The target was DhaG, a protein from Bacillota, of which this sequence may be a single domain. Its site combined strands rich in isoleucine with nearby helices and loops bearing charged and polar side chains.

Target: MINEDMVKKITSDLVSSLKPNKLTLDIAKKLLDKAENKAKEINIPVVIALVDEGGNLIAQHKMDDALLISVSLSLNKAYTSVATKMSTENLSELILPGKPLYTLENIKNITAVGGGIPIIINGNIVGAIGVSGGSVEEDILIAKSALEKI

Starting nanobody: EVQLVESGGGLVQPGGSLRLSCAASGFDVDVLGSAWFRQAPGKEREGVSGINNNGGSTYYADSVKGRFTISSDNAKNTVYLQMNSLRPEDTAVYYCARSWNSEASMRSPSGWDYWGKGTLVTVSS

Backbone model:
Amino acid sequence: MINEDMVKKITSDLVSSLKPNKLTLDIAKKLLDKAENKAKEINIPVVIALVDEGGNLIAQHKMDDALLISVSLSLNKAYTSVATKMSTENLSELILPGKPLYTLENIKNITAVGGGIPIIINGNIVGAIGVSGGSVEEDILIAKSALEKI
Amino acid sequence: EVQLVESGGGLVQPGGSLRLSCAASGFDVDVLGSAWFRQAPGKEREGVSGINNNGGSTYYADSVKGRFTISSDNAKNTVYLQMNSLRPEDTAVYYCARSWNSEASMRSPSGWDYWGKGTLVTVSS
């Protein structure tokens, strides 16, 4: 007997199976827009980078007046998040002297500074977002805001 | 807005079972970590169990190992805590927490980005 709860579960499972298991360009553009909106709201010009599950750049936006160094840092934060499967904020706590991953910062393109977050769809890492341009706290806020519903 | 809503709390006798649910809304993507914390009267909030959405790794405090099971249903954006063999010392307000950090500490509430309002579990005769 199929009841209302079973219908909801079957419908939810079908919708979940239809979600892309990939960070598509369309999704990346939406994330960029949301991050920019938060950045504008708090008056912090940033660079925002989206990479796929292999660490390859999908899209990057540099807001007017954002710092030149933020182009490299946003990309590296996104890359680091995919490469380590963790946020760069979390990683920054693990690379301190005496911590498990202390020597990781010696690896090329690794940036253990908050502002990078892996993107997970249906339980799989499909890419990452990286934000750079404000304080570490501001970069993290902008990145998290992009991943929340408006 | 992001919301975490706990349910399933209540009064239960020692040895009984309860299943807590935490439904989340307001996210476009999955978060990396989910956890249950609890706070008994006069005590600090303590970590009970956690689950990492990036691989399903689980954590349990020593006091609940073997009795509690954490699980998730990503399609419903819901995390569960099955509590069996309940004891009076399990009495507390149980809070759901979510984090963008895969390694957020179960030893401290700091580092958890989102919190629910809590659900009361009372274990008594």

Numbering runs sequentially along each chain, without an antibody scheme. All structures and changes in binding came from prediction, not measurement.

At the start, the binder's CDR1 made backbone hydrogen bonds to target I120, L147 and K149, CDR2 touched I125, and CDR3 reached from S87 and N90 across to K144 and E148. Below, edited positions are the binder's and their contact partners are the target's.

With the first step, W100Q/Y114K, the binder was predicted to rank below the starting design. W100 had rested against I117, K144 and L147, while Y114 hydrogen-bonded to E148. The variant could not be placed reliably. Losing both aromatic rings probably cost more than a lysine near E148 could repay, and neither edit was kept.

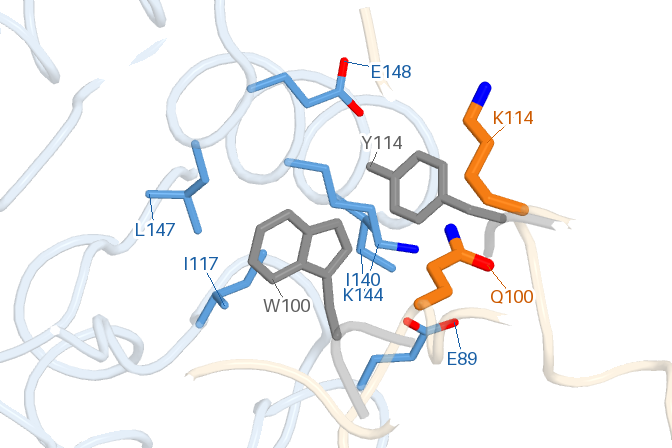
W100Q/Y114K is overlaid on the earlier pose near I117, K144, L147 and E148, with old side chains gray, new ones orange and target residues blue. Here and below, any dashes link polar atoms that lie close in one sampled model; only those that persist from model to model count as bonds in the text.

D28Y/V31W/S102T left the predicted hold on the target looser than the starting design's. D28 had formed a salt bridge with K34, whereas V31 only grazed I120 and S102 brushed K85, M86 and N90. No dependable pose emerged to separate the lost charge from the added bulk.

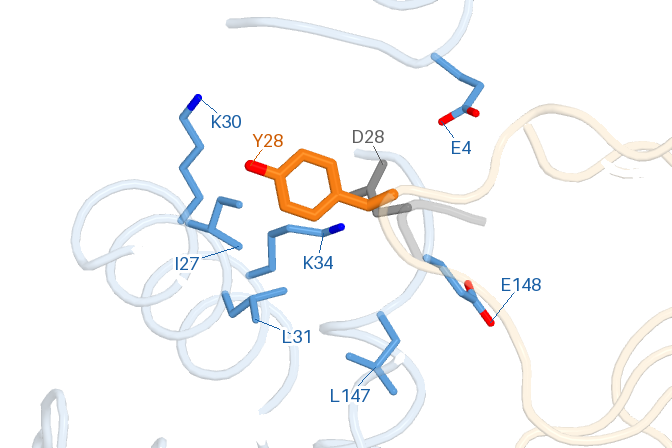
D28Y is shown with target K30, L31, K34 and L147.

Relative to the start, V29D/S102N/E103D made the modelled interaction weaker, with an uncertain pose. V29 had nestled against I119 and L147, a poor environment for a carboxylate. That seemed the likeliest cause, since S102 was peripheral and E103 had no lasting contact.

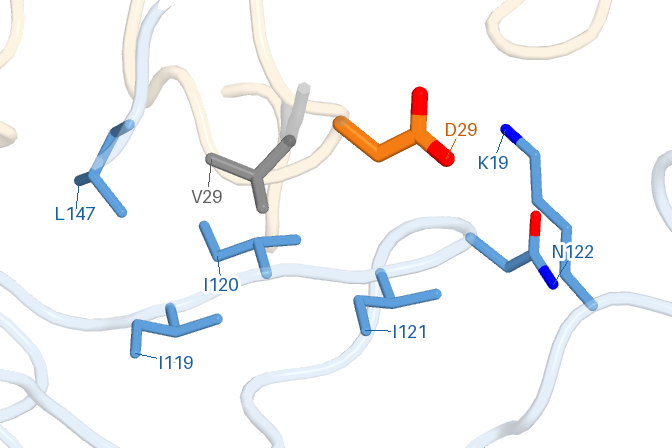
V29D is overlaid on the earlier pose beside I119, I121 and L147.

With D28G/S102F, the binder likely ranked below the starting design, and its placement was again unclear. Glycine gave up the K34 salt bridge and may have made CDR1 floppier, while phenylalanine put a large ring beside polar N90.

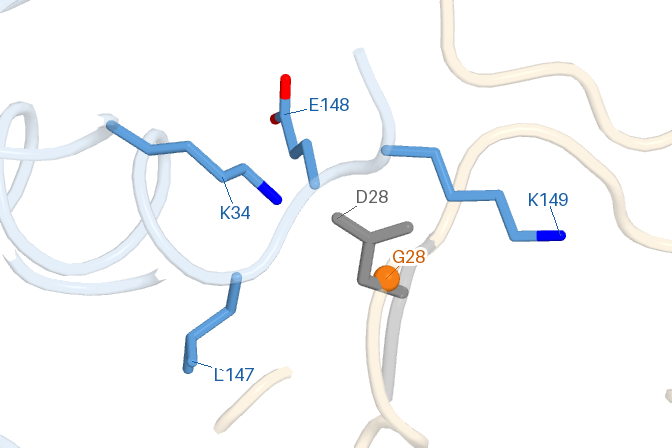
D28G is shown near K34, L147, E148 and K149.

D28Y/D30E tightened the predicted hold compared with the start. Y28 lost the salt bridge but kept the backbone bond to L147 and lay against L31, K34, E148 and K149, whose hydrocarbon portions suit a ring. E30 retained the aspartate's bonds to I120 and G123, and its longer side chain also reached the backbone of N122. Elsewhere, binder S102 gained a backbone bond to N90. This became the best design so far, and it suggested that D28Y's earlier partners, V31W/S102T, had been the trouble.

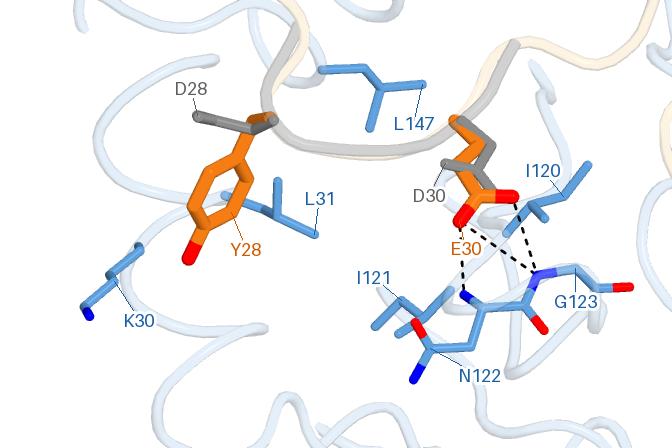
D28Y/D30E is shown with L31, L147 and the I120 to G123 stretch.

Against that design, N54H/W100L made the predicted interaction much weaker and left the pose unresolved. N54 had touched I125. Leucine kept position 100 hydrophobic but probably could not span I117, K144 and L147 as tryptophan had, though the histidine may also have contributed.

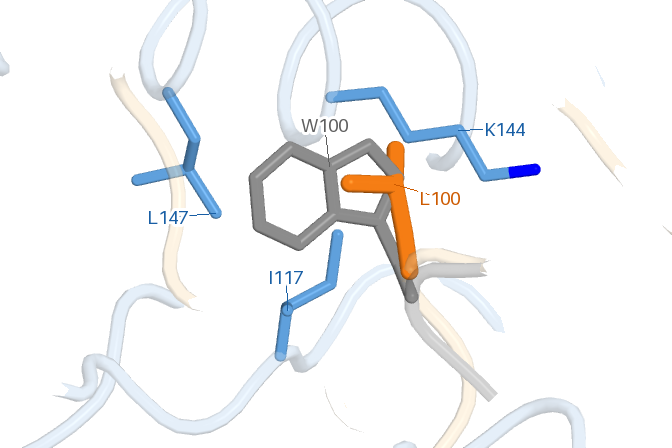
W100L is overlaid on the earlier pose with I117, K144 and L147.

With G26K/V31A/D113E, the binder was predicted to fall far below the best design so far. G26 had bonded backbone to backbone with K149, V31 was marginal, and D113 formed a salt bridge with K144. There was no trustworthy pose to show whether a lysine near K149 or a longer acid at K144 was responsible.

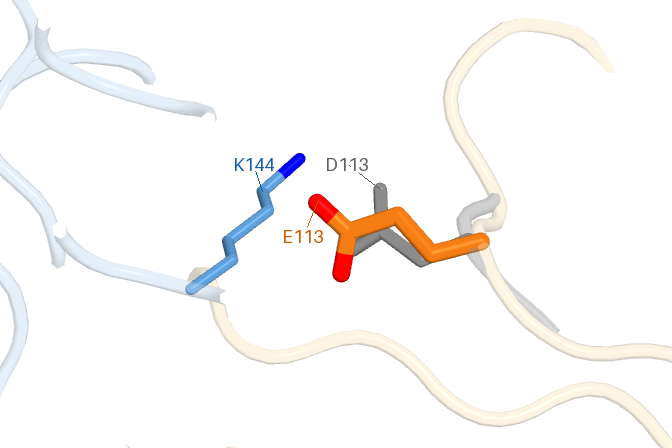
D113E is overlaid on the earlier pose beside K144.

G26Y/N101L left the modelled hold much looser than that of the best design so far, with no settled placement. N101 had hydrogen-bonded to S87 and leaned on N90, and leucine could not supply that bond. Tyrosine may also have disturbed the backbone pairing between position 26 and K149.

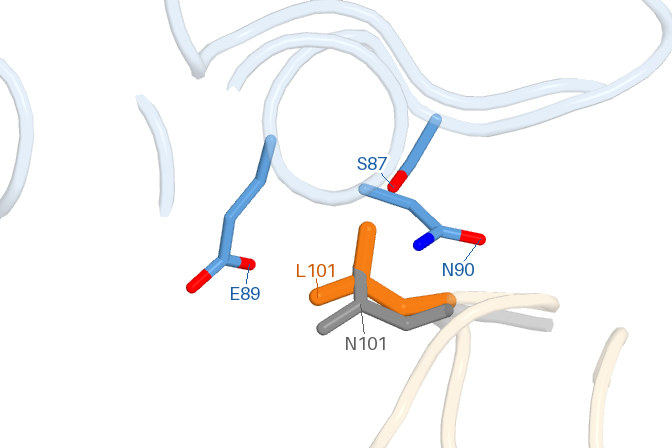
N101L is overlaid on the earlier pose near S87, E89 and N90.

Relative to the best design so far, N54Y/A104P/S105G made the predicted interaction neither stronger nor weaker. Y54 kept the I125 contact and added packing and a hydrogen bond with K85. P104 lost alanine's faint touch on N90, and position 105 stayed clear of the target. The added contacts brought no net gain, so the edits were dropped.

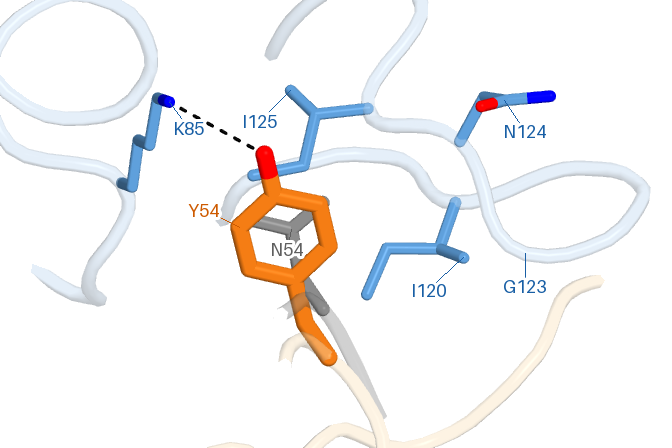
N54Y is shown with K85 and I125.

With G26R/Y28F/L32V, the binder likely ranked far below the best design so far and could not be positioned with confidence. All three altered CDR1 contacts: arginine added a positive charge near K149, phenylalanine removed the hydroxyl from the ring beside K34, and valine shortened the side chain against I120. Their effects could not be separated.

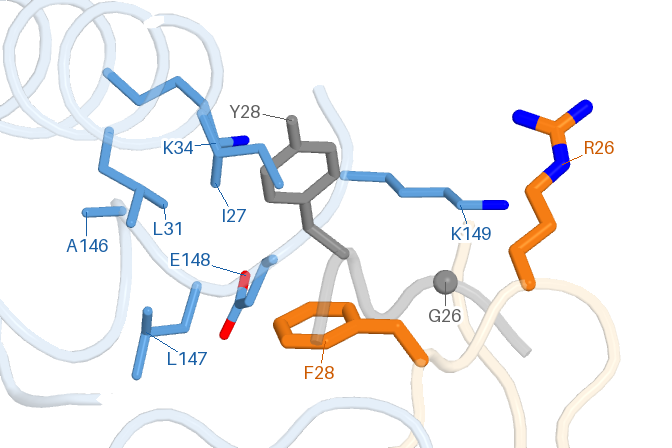
Y28F and G26R are overlaid on the earlier pose near L31, K34, L147 and K149.

F27E/N54Y loosened the predicted hold greatly against the best design so far, and the pose became uncertain. Because N54Y had been tolerated earlier, F27E was the likelier cause. F27 only skimmed L147, E148 and K149, so its ring may have supported the shape of CDR1, or glutamate may have been repelled by E148.

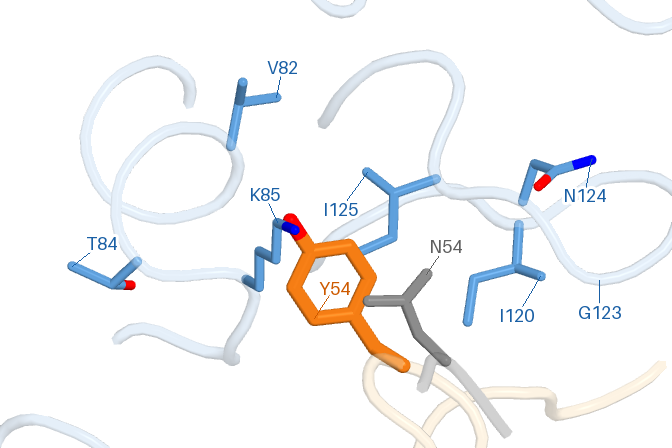
N54Y is overlaid on the earlier pose near K85, G123 and I125.

Compared with the best design so far, E30I/S102Y/Y114N made the computed interaction far weaker, without a reliable pose. Each edit replaced a hydrogen-bonding side chain: E30 at the N122 and G123 backbone, S102 at N90, and Y114 at E148. Isoleucine cannot make such bonds, and the other replacements probably had the wrong reach.

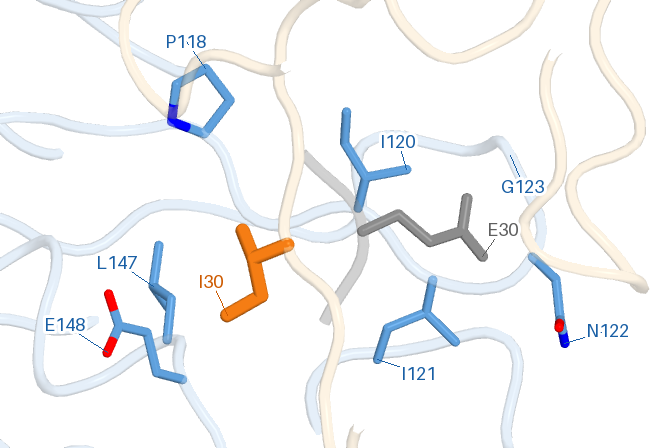
E30I is overlaid on the earlier pose beside I120, N122 and G123.

With N53T/S108K, the binder was predicted to rank above the best design so far. N53 had only brushed I120 and G123, but T53 settled against I120, plausibly through its methyl group. Position 108 had no persistent contact before or after, and binder S102 lost one bond to N90. Both edits were carried forward.

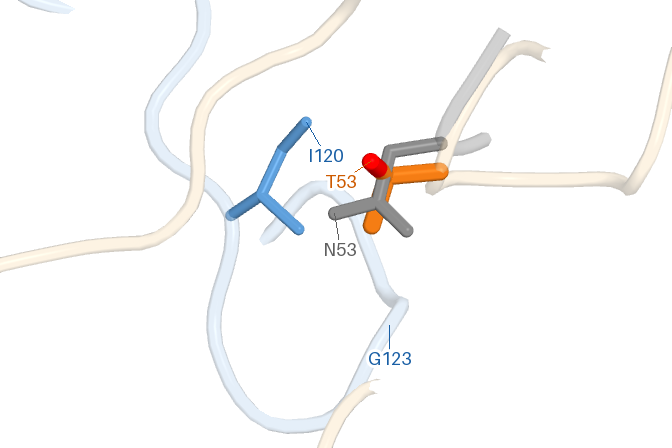
N53T is shown with I120 and G123.

G33A/N52D/E103I left the modelled hold much tighter than that of the best design so far. None of these positions made a sustained target contact, before or after. Their neighbours changed instead: binder L32 gained P118, N54 bonded to the G123 backbone, and S102 recovered its bond to N90. The edits may have settled the loops into a better shape, though no single one could be credited. All three were kept.

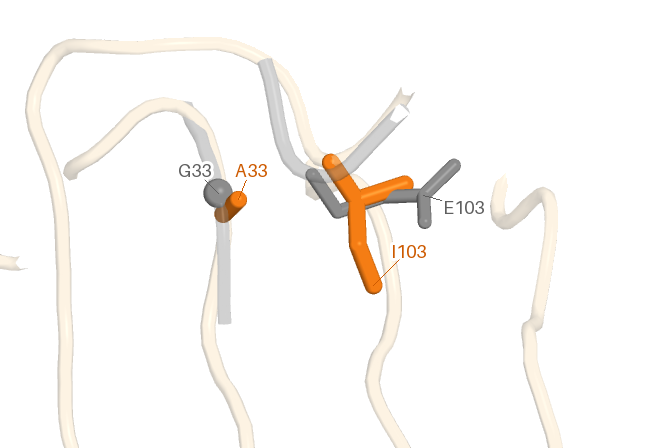
E103I and G33A are shown, with no target residue close enough to draw.

Relative to this new best design, Y28H/V29F/T53H made the predicted interaction far weaker. F29 added I27, L31 and I121 to its contacts but lost valine's backbone bond to L147. H28 kept only its own backbone bond, and H53 left I120. Binder L32 also came away from P118 and I120, and N54 lost its bond to G123. The bulkier residues may have levered the loops off the target.

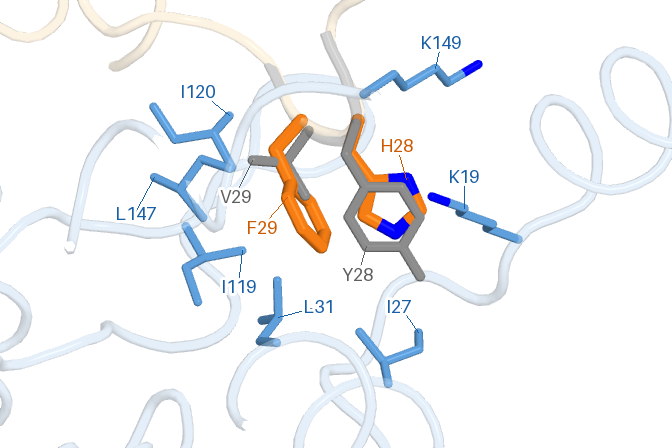
Y28H and V29F are shown with I27, L31, I119 and L147.

With V31Y/Y114E, the binder likely ranked far below the best design so far, and no clear pose was found. Y114E replaced a hydrogen-bond donor to E148 with a like charge, probably causing repulsion. V31Y added bulk where valine had only grazed I120, which may also have hurt.

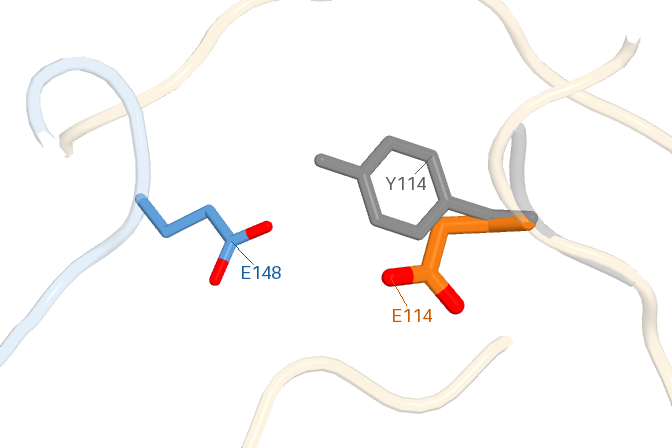
Y114E is overlaid on the earlier pose beside E148.

G26R/L32V/T53S left the predicted hold much looser than that of the best design so far. R26 preserved the backbone bond to K149 and added one to I150, and S53 still touched I120. However, V32 reached only P118, losing I120, and binder N54 let go of G123. L32V had now appeared in two large losses, suggesting that leucine's length mattered, although G26R accompanied it both times.

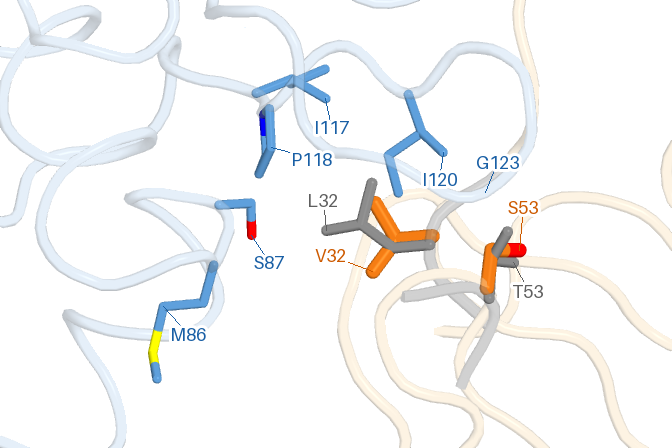
L32V and T53S are shown with P118, I120 and G123.

The best design overall carried D28Y/D30E/G33A/N52D/N53T/E103I/S108K. It was predicted to bind far better than the start, with a confidently modelled interface.

Final nanobody: EVQLVESGGGLVQPGGSLRLSCAASGFYVEVLASAWFRQAPGKEREGVSGIDTNGGSTYYADSVKGRFTISSDNAKNTVYLQMNSLRPEDTAVYYCARSWNSIASMRKPSGWDYWGKGTLVTVSS

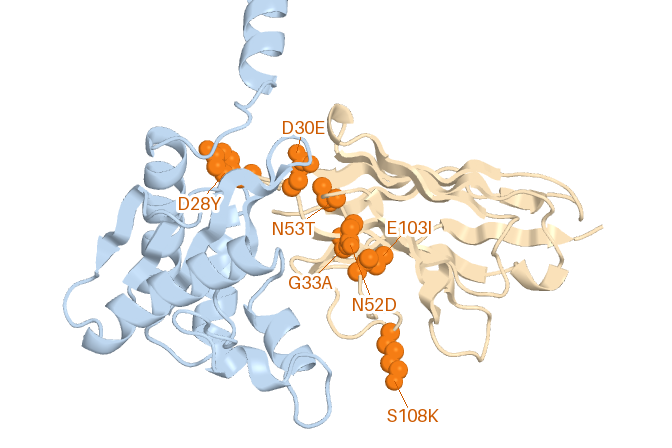
The final complex is shown with the target pale blue, the binder pale orange and the changed side chains as orange spheres.

The predictions favored a binder whose CDR1 backbone paired with target I120, L147 and K149. Around that pairing, they favored glycine at binder position 26, tyrosine at 28 against L31 and K34, a compact hydrophobe at 29 by I119 and L147, and glutamate at 30 reaching the N122 and G123 backbone. Target I120 was best covered by L32 and T53, with N54 bonding to G123. In CDR3, the preferred set was a broad W100 over I117 and L147, small polar N101 and S102 at S87 and N90, acidic D113 at K144, and Y114 at E148. Positions 33, 52 and 103 were worth varying together despite lying off the interface.

Since edits always came in groups, the warnings were tentative. The predictions argued against acids at 27, 29 or 114, bulk at 29, 31 or 102, smaller side chains at 32 or 100, and any new contact gained at the expense of the hold around I120.